# Swapping side chains on a minibinder for Rikenella thioredoxin C-2

The surface this binder covers on thioredoxin C-2 from Rikenella is a patchwork of loops and short stretches of helix. One part is largely nonpolar, with a valine, a tryptophan and a cysteine. Another is rich in arginine, and a third offers exposed backbone for a strand to pair with.

The target sequence: MNLKELTDKELLGIVEACPERPGSWKPQGEHPVVLDFYVPWCKPCQAMVPLLEEVAGEYAGRVDFCQVNIDRERRTAVRFRVRHVPALIFISGGGVCRLETGAMTKAALREAVETMIRN

The starting design, a 90-residue minibinder: QRAVDFDWAYEIDPDGIVRFFIYVRRNPEEVYEFVRNYARENGIKALKLELKPRPKPAEPDGPKHKIILEIKREDLEEMDEALEEFKRAA

The binder's first strand lies along target residues Arg83 to Val85, while its second faces target Val39, Trp41 and Asp71. Each variant is made from the best design so far and compared with it. All structures and binding outcomes here are computed, not measured.

## Y10N and F21L

Do Y10N and F21L tend to improve or spoil predicted binding? They spoil it badly. Binder Tyr10, on the first strand, pairs its backbone with target Arg83 and Val85 and rests against Arg83 and His84. Binder Phe21, on the second, covers target Val39 and Trp41. The variant has no reliable placement on the target. Both new side chains are smaller, so lost packing is plausible, but neither swap can be singled out.

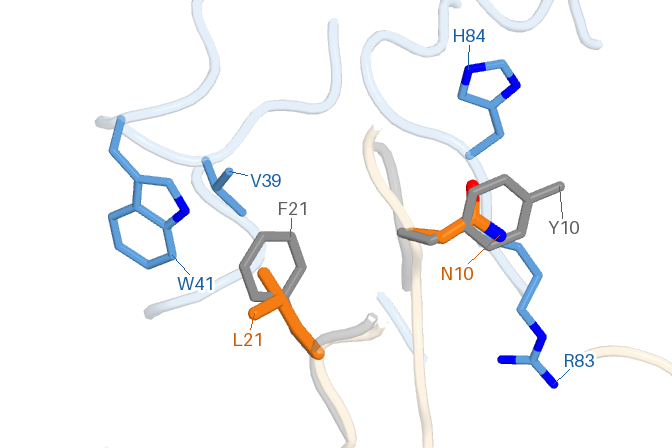
Y10N and F21L overlaid on the earlier pose, with old side chains gray, new ones orange, and target Val39, Trp41, Arg83 and His84 blue. Only one of the repeated predictions is pictured each time, with dashes for its possible hydrogen bonds; the text follows the consensus of the predictions, so the two can differ.

## A9D

Does A9D help or harm modelled binding? It harms it greatly. Binder Ala9 sits against target Arg83 on the first strand, and with aspartate there, no convincing complex forms. An acid beside an arginine sounds attractive, but this spot may be too enclosed to accommodate a charge.

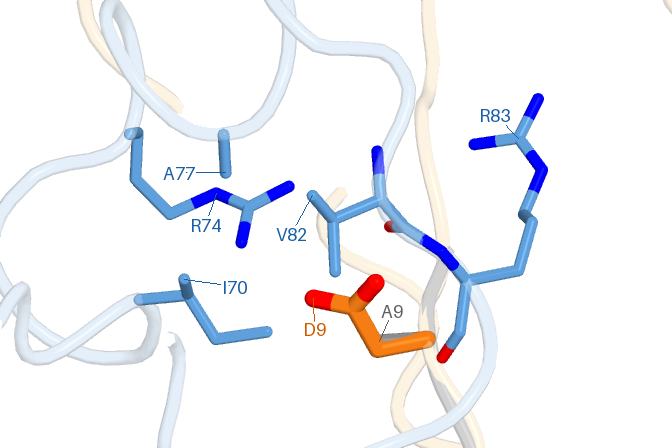
A9D on the earlier pose, among target Ile70, Arg74, Ala77, Val82 and Arg83.

## D61M

What does D61M do to the predicted strength of the complex? It strengthens it greatly. Asp61, in a binder loop, only grazes target Arg75, and the methionine makes no lasting contact, so direct contacts do not explain the gain. This variant becomes the best design so far, and D61M is carried forward.

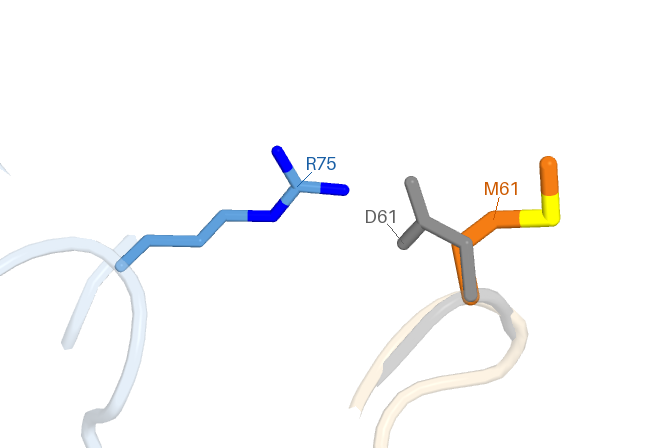
D61M beside target Arg75.

## E59D

Is predicted binding preserved, improved or reduced after E59D? It is sharply reduced. Binder loop residue Glu59 forms a salt bridge with target Arg75 in the starting design, but has no stable partner once Met61 is present. Shortening it nevertheless leaves the binder's position uncertain, a result the contacts cannot account for.

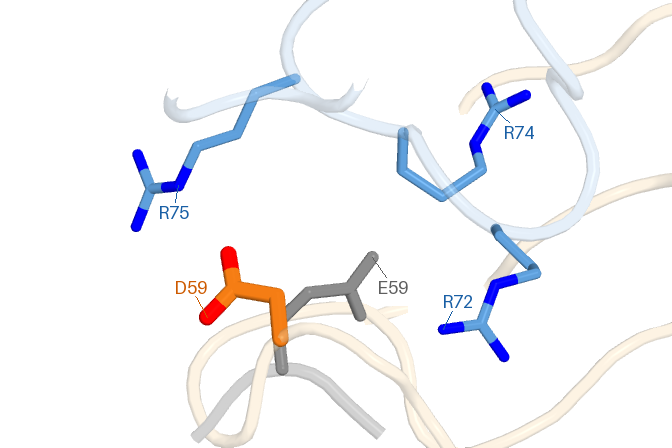
E59D on the earlier pose, near target Arg72, Arg74 and Arg75.

## I12L and D80K

With I12L and D80K, is binding tightened or loosened? Much loosened, the prediction says. Binder Ile12 leans on target His84 from the first strand, while binder Asp80, on the second helix, just brushes target Arg83. No dependable arrangement emerges for the variant. Leucine's different branching may fit the histidine less well, or lysine may be repelled by the arginine.

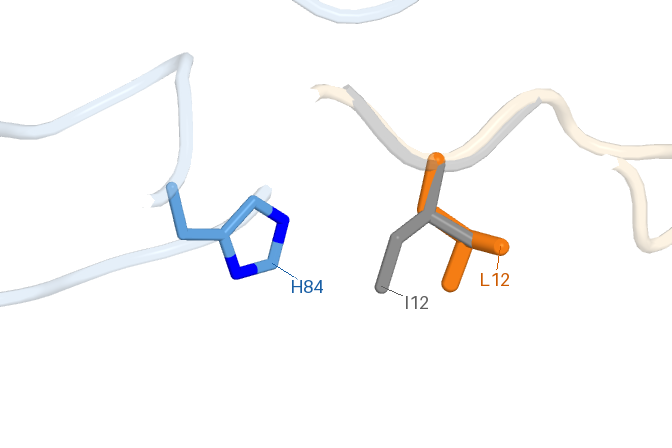
I12L on the earlier pose, next to target His84.

## A9F and Y10S

Are A9F and Y10S expected to improve binding or spoil it? They spoil it severely. Binder Phe9 keeps alanine's contact with target Arg83 and also reaches Val39, Ile70 and Val85. Binder Ser10 retains the backbone pairing but trades tyrosine's packing for a hydrogen bond to target His84.

Elsewhere, binder Glu11 gains a hydrogen bond to target Trp41 and binder Leu76 meets target His84, while binder Ile12 and Phe21 lose target His84 and Val39, respectively. The new contacts apparently fail to make up for the packing they replace.

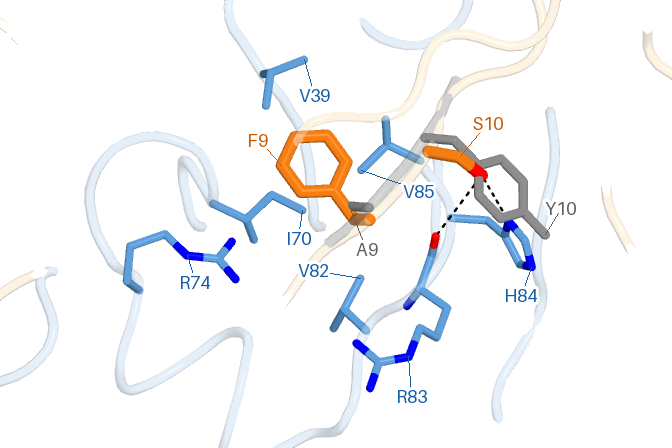
A9F and Y10S among target Val39, Ile70, Arg83, His84 and Val85.

## Y23S and K66R

Do Y23S and K66R help or harm? They harm predicted binding. On the binder's second strand, Ser23 keeps tyrosine's hydrogen bond to target Asp71 but loses the ring's packing against Asp71 and Arg74. On its fourth strand, Lys66 forms a salt bridge with the same aspartate, whereas Arg66 only skims target Trp41.

The binder also shifts: its Arg54 trades a backbone hydrogen bond for a salt bridge with target Asp71, and its first strand gains packing at target Pro44 while losing some at Val78 and Arg83. Either swap could be responsible.

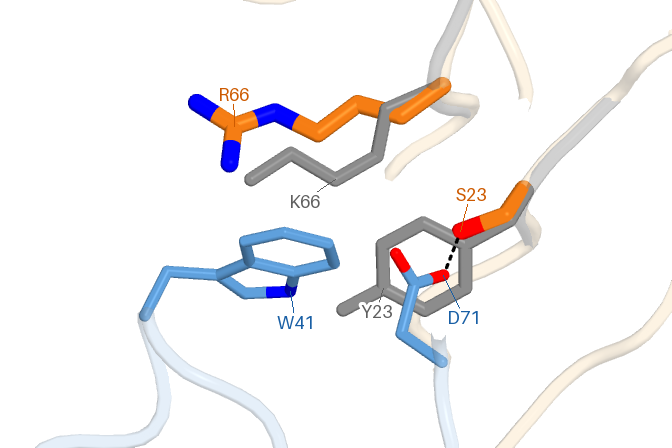
Y23S and K66R near target Trp41 and Asp71, with the old binder laid onto the new pose.

## E11L and F21L

What do E11L and F21L do to the modelled complex? They weaken it greatly, leaving no well-defined binding position. In the best design so far, binder Glu11 lies against target Cys42, and binder Phe21 against target Val39 and Trp41. F21L has now appeared in two poor variants, hinting that leucine fits this patch badly, although it has a companion swap each time.

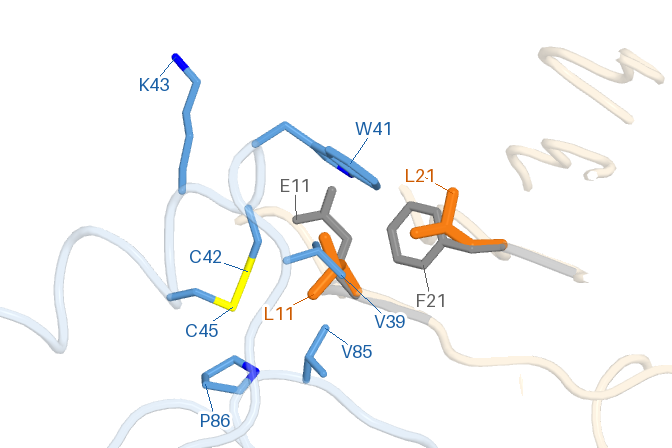
E11L and F21L on the earlier pose, with target residues including Val39, Trp41, Cys42 and Val85.

## W8M

Does W8M preserve, improve or reduce computed binding? It reduces it steeply. Binder Trp8, on the first strand, lies against target Arg83 and shares a backbone hydrogen bond with it. With methionine, the binder cannot be placed with confidence. A flat ring is a good resting surface for arginine, and a thin, flexible chain may be a poor substitute.

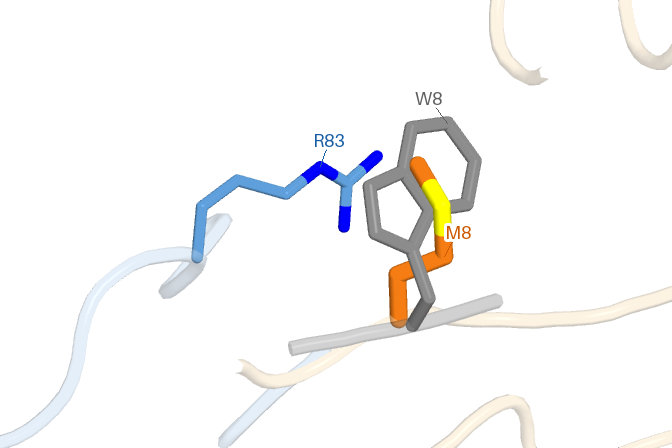
W8M on the earlier pose, beside target Arg83.

## R54D

Does R54D tighten or loosen the predicted hold on the target? It loosens it drastically. Binder Arg54 reaches from a loop to hydrogen-bond with the backbone of target Asp71, and the variant finds no settled position. Aspartate cannot donate that bond and brings negative charge toward an acidic residue, either of which could explain the loss.

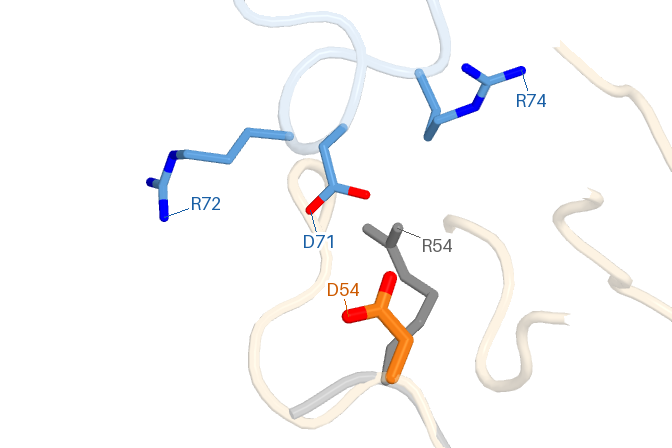
R54D on the earlier pose, near target Asp71, Arg72 and Arg74.

## E11V and E78R

Do E11V and E78R tend to improve or spoil predicted binding? They seem to do neither. Binder Val11 keeps glutamate's contact with target Cys42 and adds one with Val85, suggesting that this position can pack without a charge. Position 78, on the binder's second helix, has no regular contact before or after. Neither swap is kept.

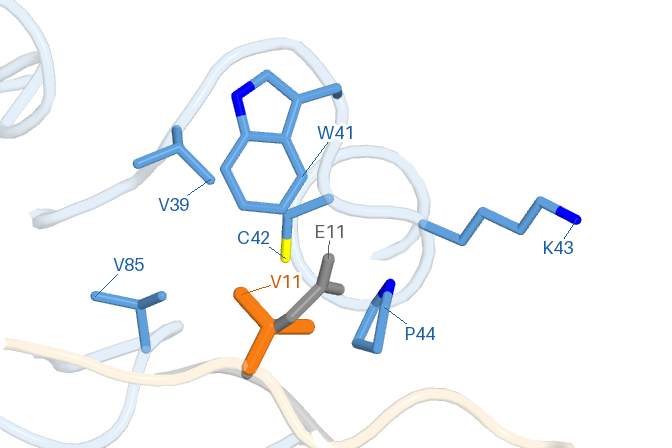
E11V among target Val39, Trp41, Cys42, Lys43, Pro44 and Val85.

## E84R

Put plainly, does E84R help or harm? It does great harm to modelled binding. Glu84, on the binder's second helix, forms a salt bridge with target Arg83. Reversing its charge gives no trustworthy complex, probably because an attraction becomes a repulsion.

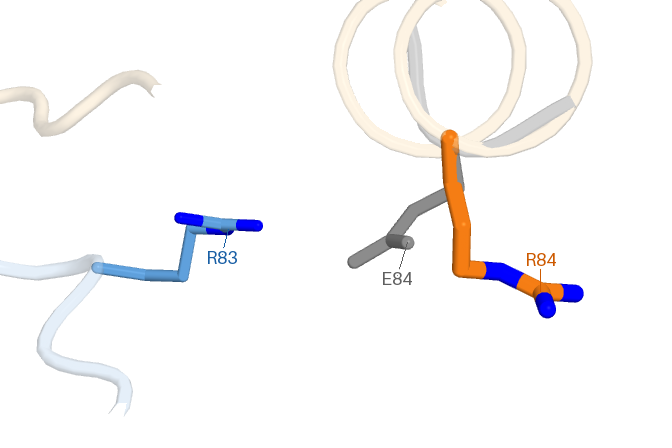
E84R on the earlier pose, next to target Arg83.

## D7Y and Y23E

What happens to the predicted strength of the complex with D7Y and Y23E? It falls a long way. Binder Asp7, on the first strand, forms salt bridges with target Arg74 and Arg83 and touches Val78. Tyrosine cannot supply that charge, and Y23E removes the ring lying against target Asp71 while putting an acid near it. Both are plausible causes, but the variant's placement is too uncertain to inspect.

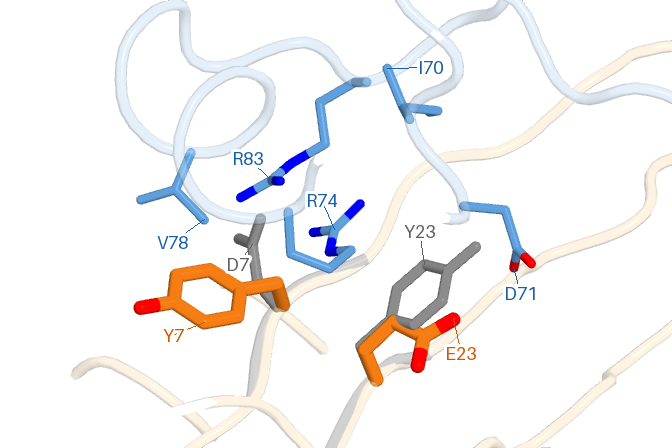
D7Y and Y23E on the earlier pose, among target Ile70, Asp71, Arg74, Val78 and Arg83.

## D7Y and W8L

Is modelled binding preserved, improved or reduced following D7Y and W8L? It is heavily reduced, with no clear docking position. These neighboring binder residues both engage target Arg83, Asp7 through charge and Trp8 through packing and a backbone hydrogen bond. Removing the acid and the ring together probably leaves that arginine poorly held.

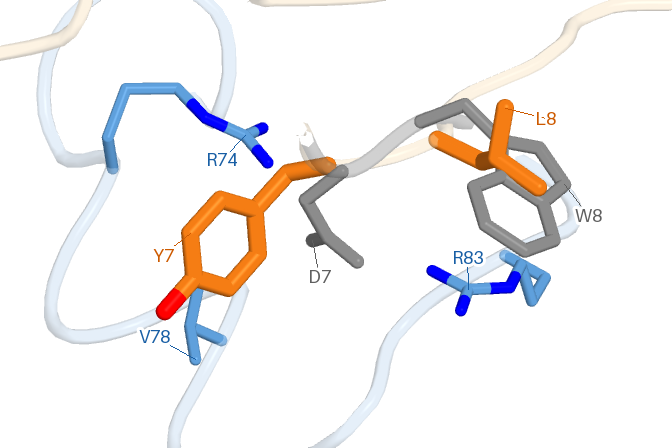
D7Y and W8L on the earlier pose, near target Arg74, Val78 and Arg83.

## W8D and Y23W

With W8D and Y23W, is binding tightened or loosened? Greatly loosened, going by the prediction. Binder Trp23 keeps tyrosine's contacts and adds target Ile70. Binder Asp8 replaces tryptophan's interactions with a salt bridge to target Arg83, and binder Asp80 gains one too. However, binder Asp7 loses both its bridge to that arginine and its contact with target Val78. The acids may be competing for one partner, though the bulkier Trp23 could also contribute.

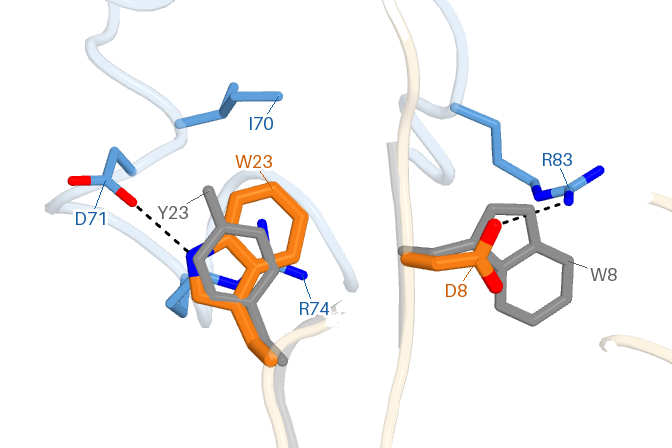
W8D and Y23W with target Ile70, Asp71, Arg74 and Arg83.

## W8F and P57I

Are W8F and P57I predicted to improve binding or spoil it? They spoil it badly, and the binder has no reliable placement. Phenylalanine offers target Arg83 a smaller ring than Trp8 does. Binder Pro57 makes no consistent target contact, but its rigidity may help shape its loop. This pair cannot separate the two effects.

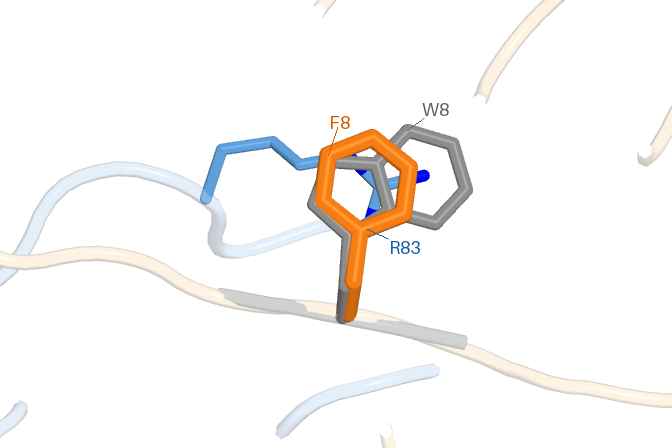
W8F on the earlier pose, beside target Arg83.

## F21M and E59D

Do F21M and E59D help or harm computed binding? They help. Binder Met21 covers target Val39 and Trp41 as phenylalanine does, and binder Asp59 forms a salt bridge with target Arg75 that Glu59 lacks in the parent design.

E59D alone does very poorly, so its effect evidently depends on position 21. Perhaps flexible methionine lets the binder settle in a way that suits the loop, but F21M is not tested alone. Both swaps join D61M in the best design so far.

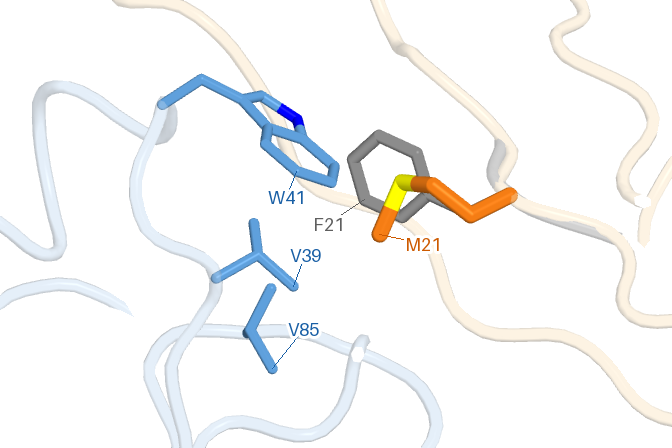
F21M among target Val39, Trp41 and Val85.

## W8E

What does W8E do to the modelled strength of the complex? It weakens it severely. The tryptophan ring against target Arg83 is gone, and no credible bound arrangement remains. As with W8D, the likely lesson is that opposite charge cannot replace a broad packing surface at binder position 8.

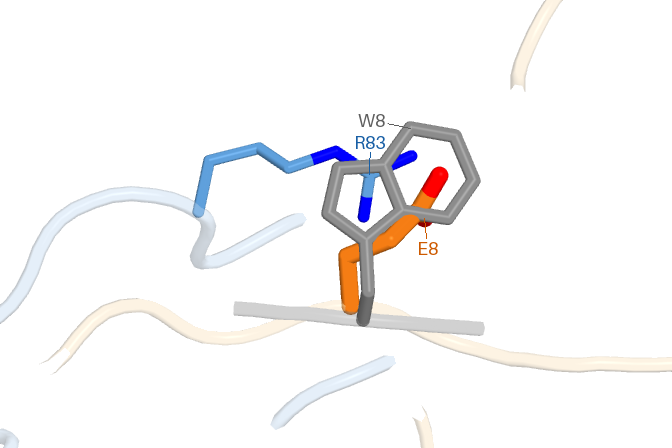
W8E on the earlier pose, next to target Arg83.

## W8F and P63D

Is predicted binding preserved, improved or reduced with W8F and P63D? It is roughly preserved. Binder Phe8 still rests against target Arg83, although the backbone hydrogen bond is no longer seen. In the binder's loop, Asp63 replaces proline's packing against target Arg74 with a salt bridge, and binder Arg54 now touches Arg74 too. Phenylalanine is therefore tolerated in this setting, possibly because the loop contacts offset a cost. Neither swap is carried forward.

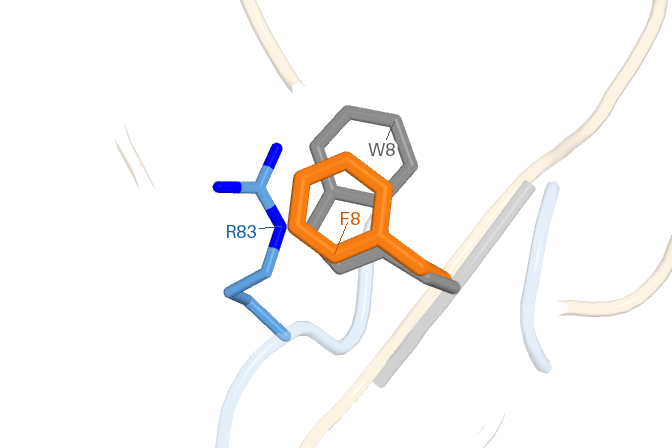
W8F beside target Arg83.

## What this target wants from a binder

The best design overall carries F21M, E59D and D61M. It is predicted to bind far better than the starting design, and its interface is modelled with confidence.

Its sequence: QRAVDFDWAYEIDPDGIVRFMIYVRRNPEEVYEFVRNYARENGIKALKLELKPRPKPADPMGPKHKIILEIKREDLEEMDEALEEFKRAA

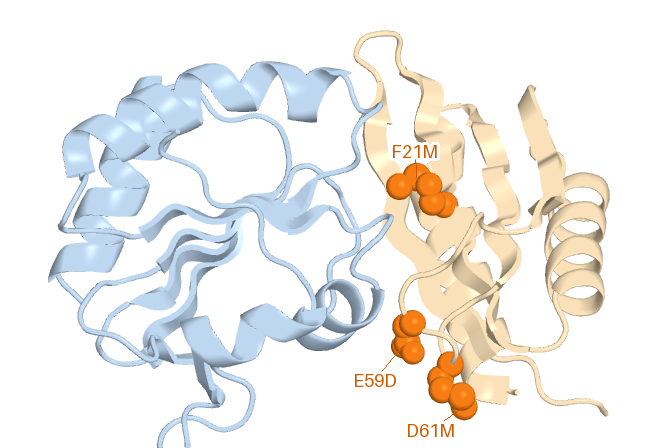
The whole final complex, with the target pale blue, the binder pale orange, and the side chains changed by F21M, E59D and D61M as orange spheres.

The predictions favor a binder strand that pairs with the backbone of target Arg83 and Val85 and surrounds that arginine with complementary side chains. On the binder, that means acids at positions 7 and 84, an aromatic ring at 8, most dependably tryptophan, and a small alanine at 9. Binder Tyr10 and Ile12 cover target His84, though both are tested only in paired swaps. Position 11 appears to accept glutamate or valine.

Target Val39 and Trp41 suit a nonpolar side chain at binder position 21, with methionine doing best alongside Asp59, which pairs with target Arg75. Around target Asp71, the favored binder residues are Tyr23, Arg54 and Lys66, supplying packing, hydrogen bonds and positive charge. Binder Met61 is strongly favored over aspartate despite having no lasting contact.

The predictions argue against reversing the charges at binder positions 54 and 84, putting acids at 8 or 9, and, less certainly, using leucine at 21. Even on this arginine-rich surface, an extra salt bridge does not guarantee better predicted binding, especially when it comes at the expense of existing packing.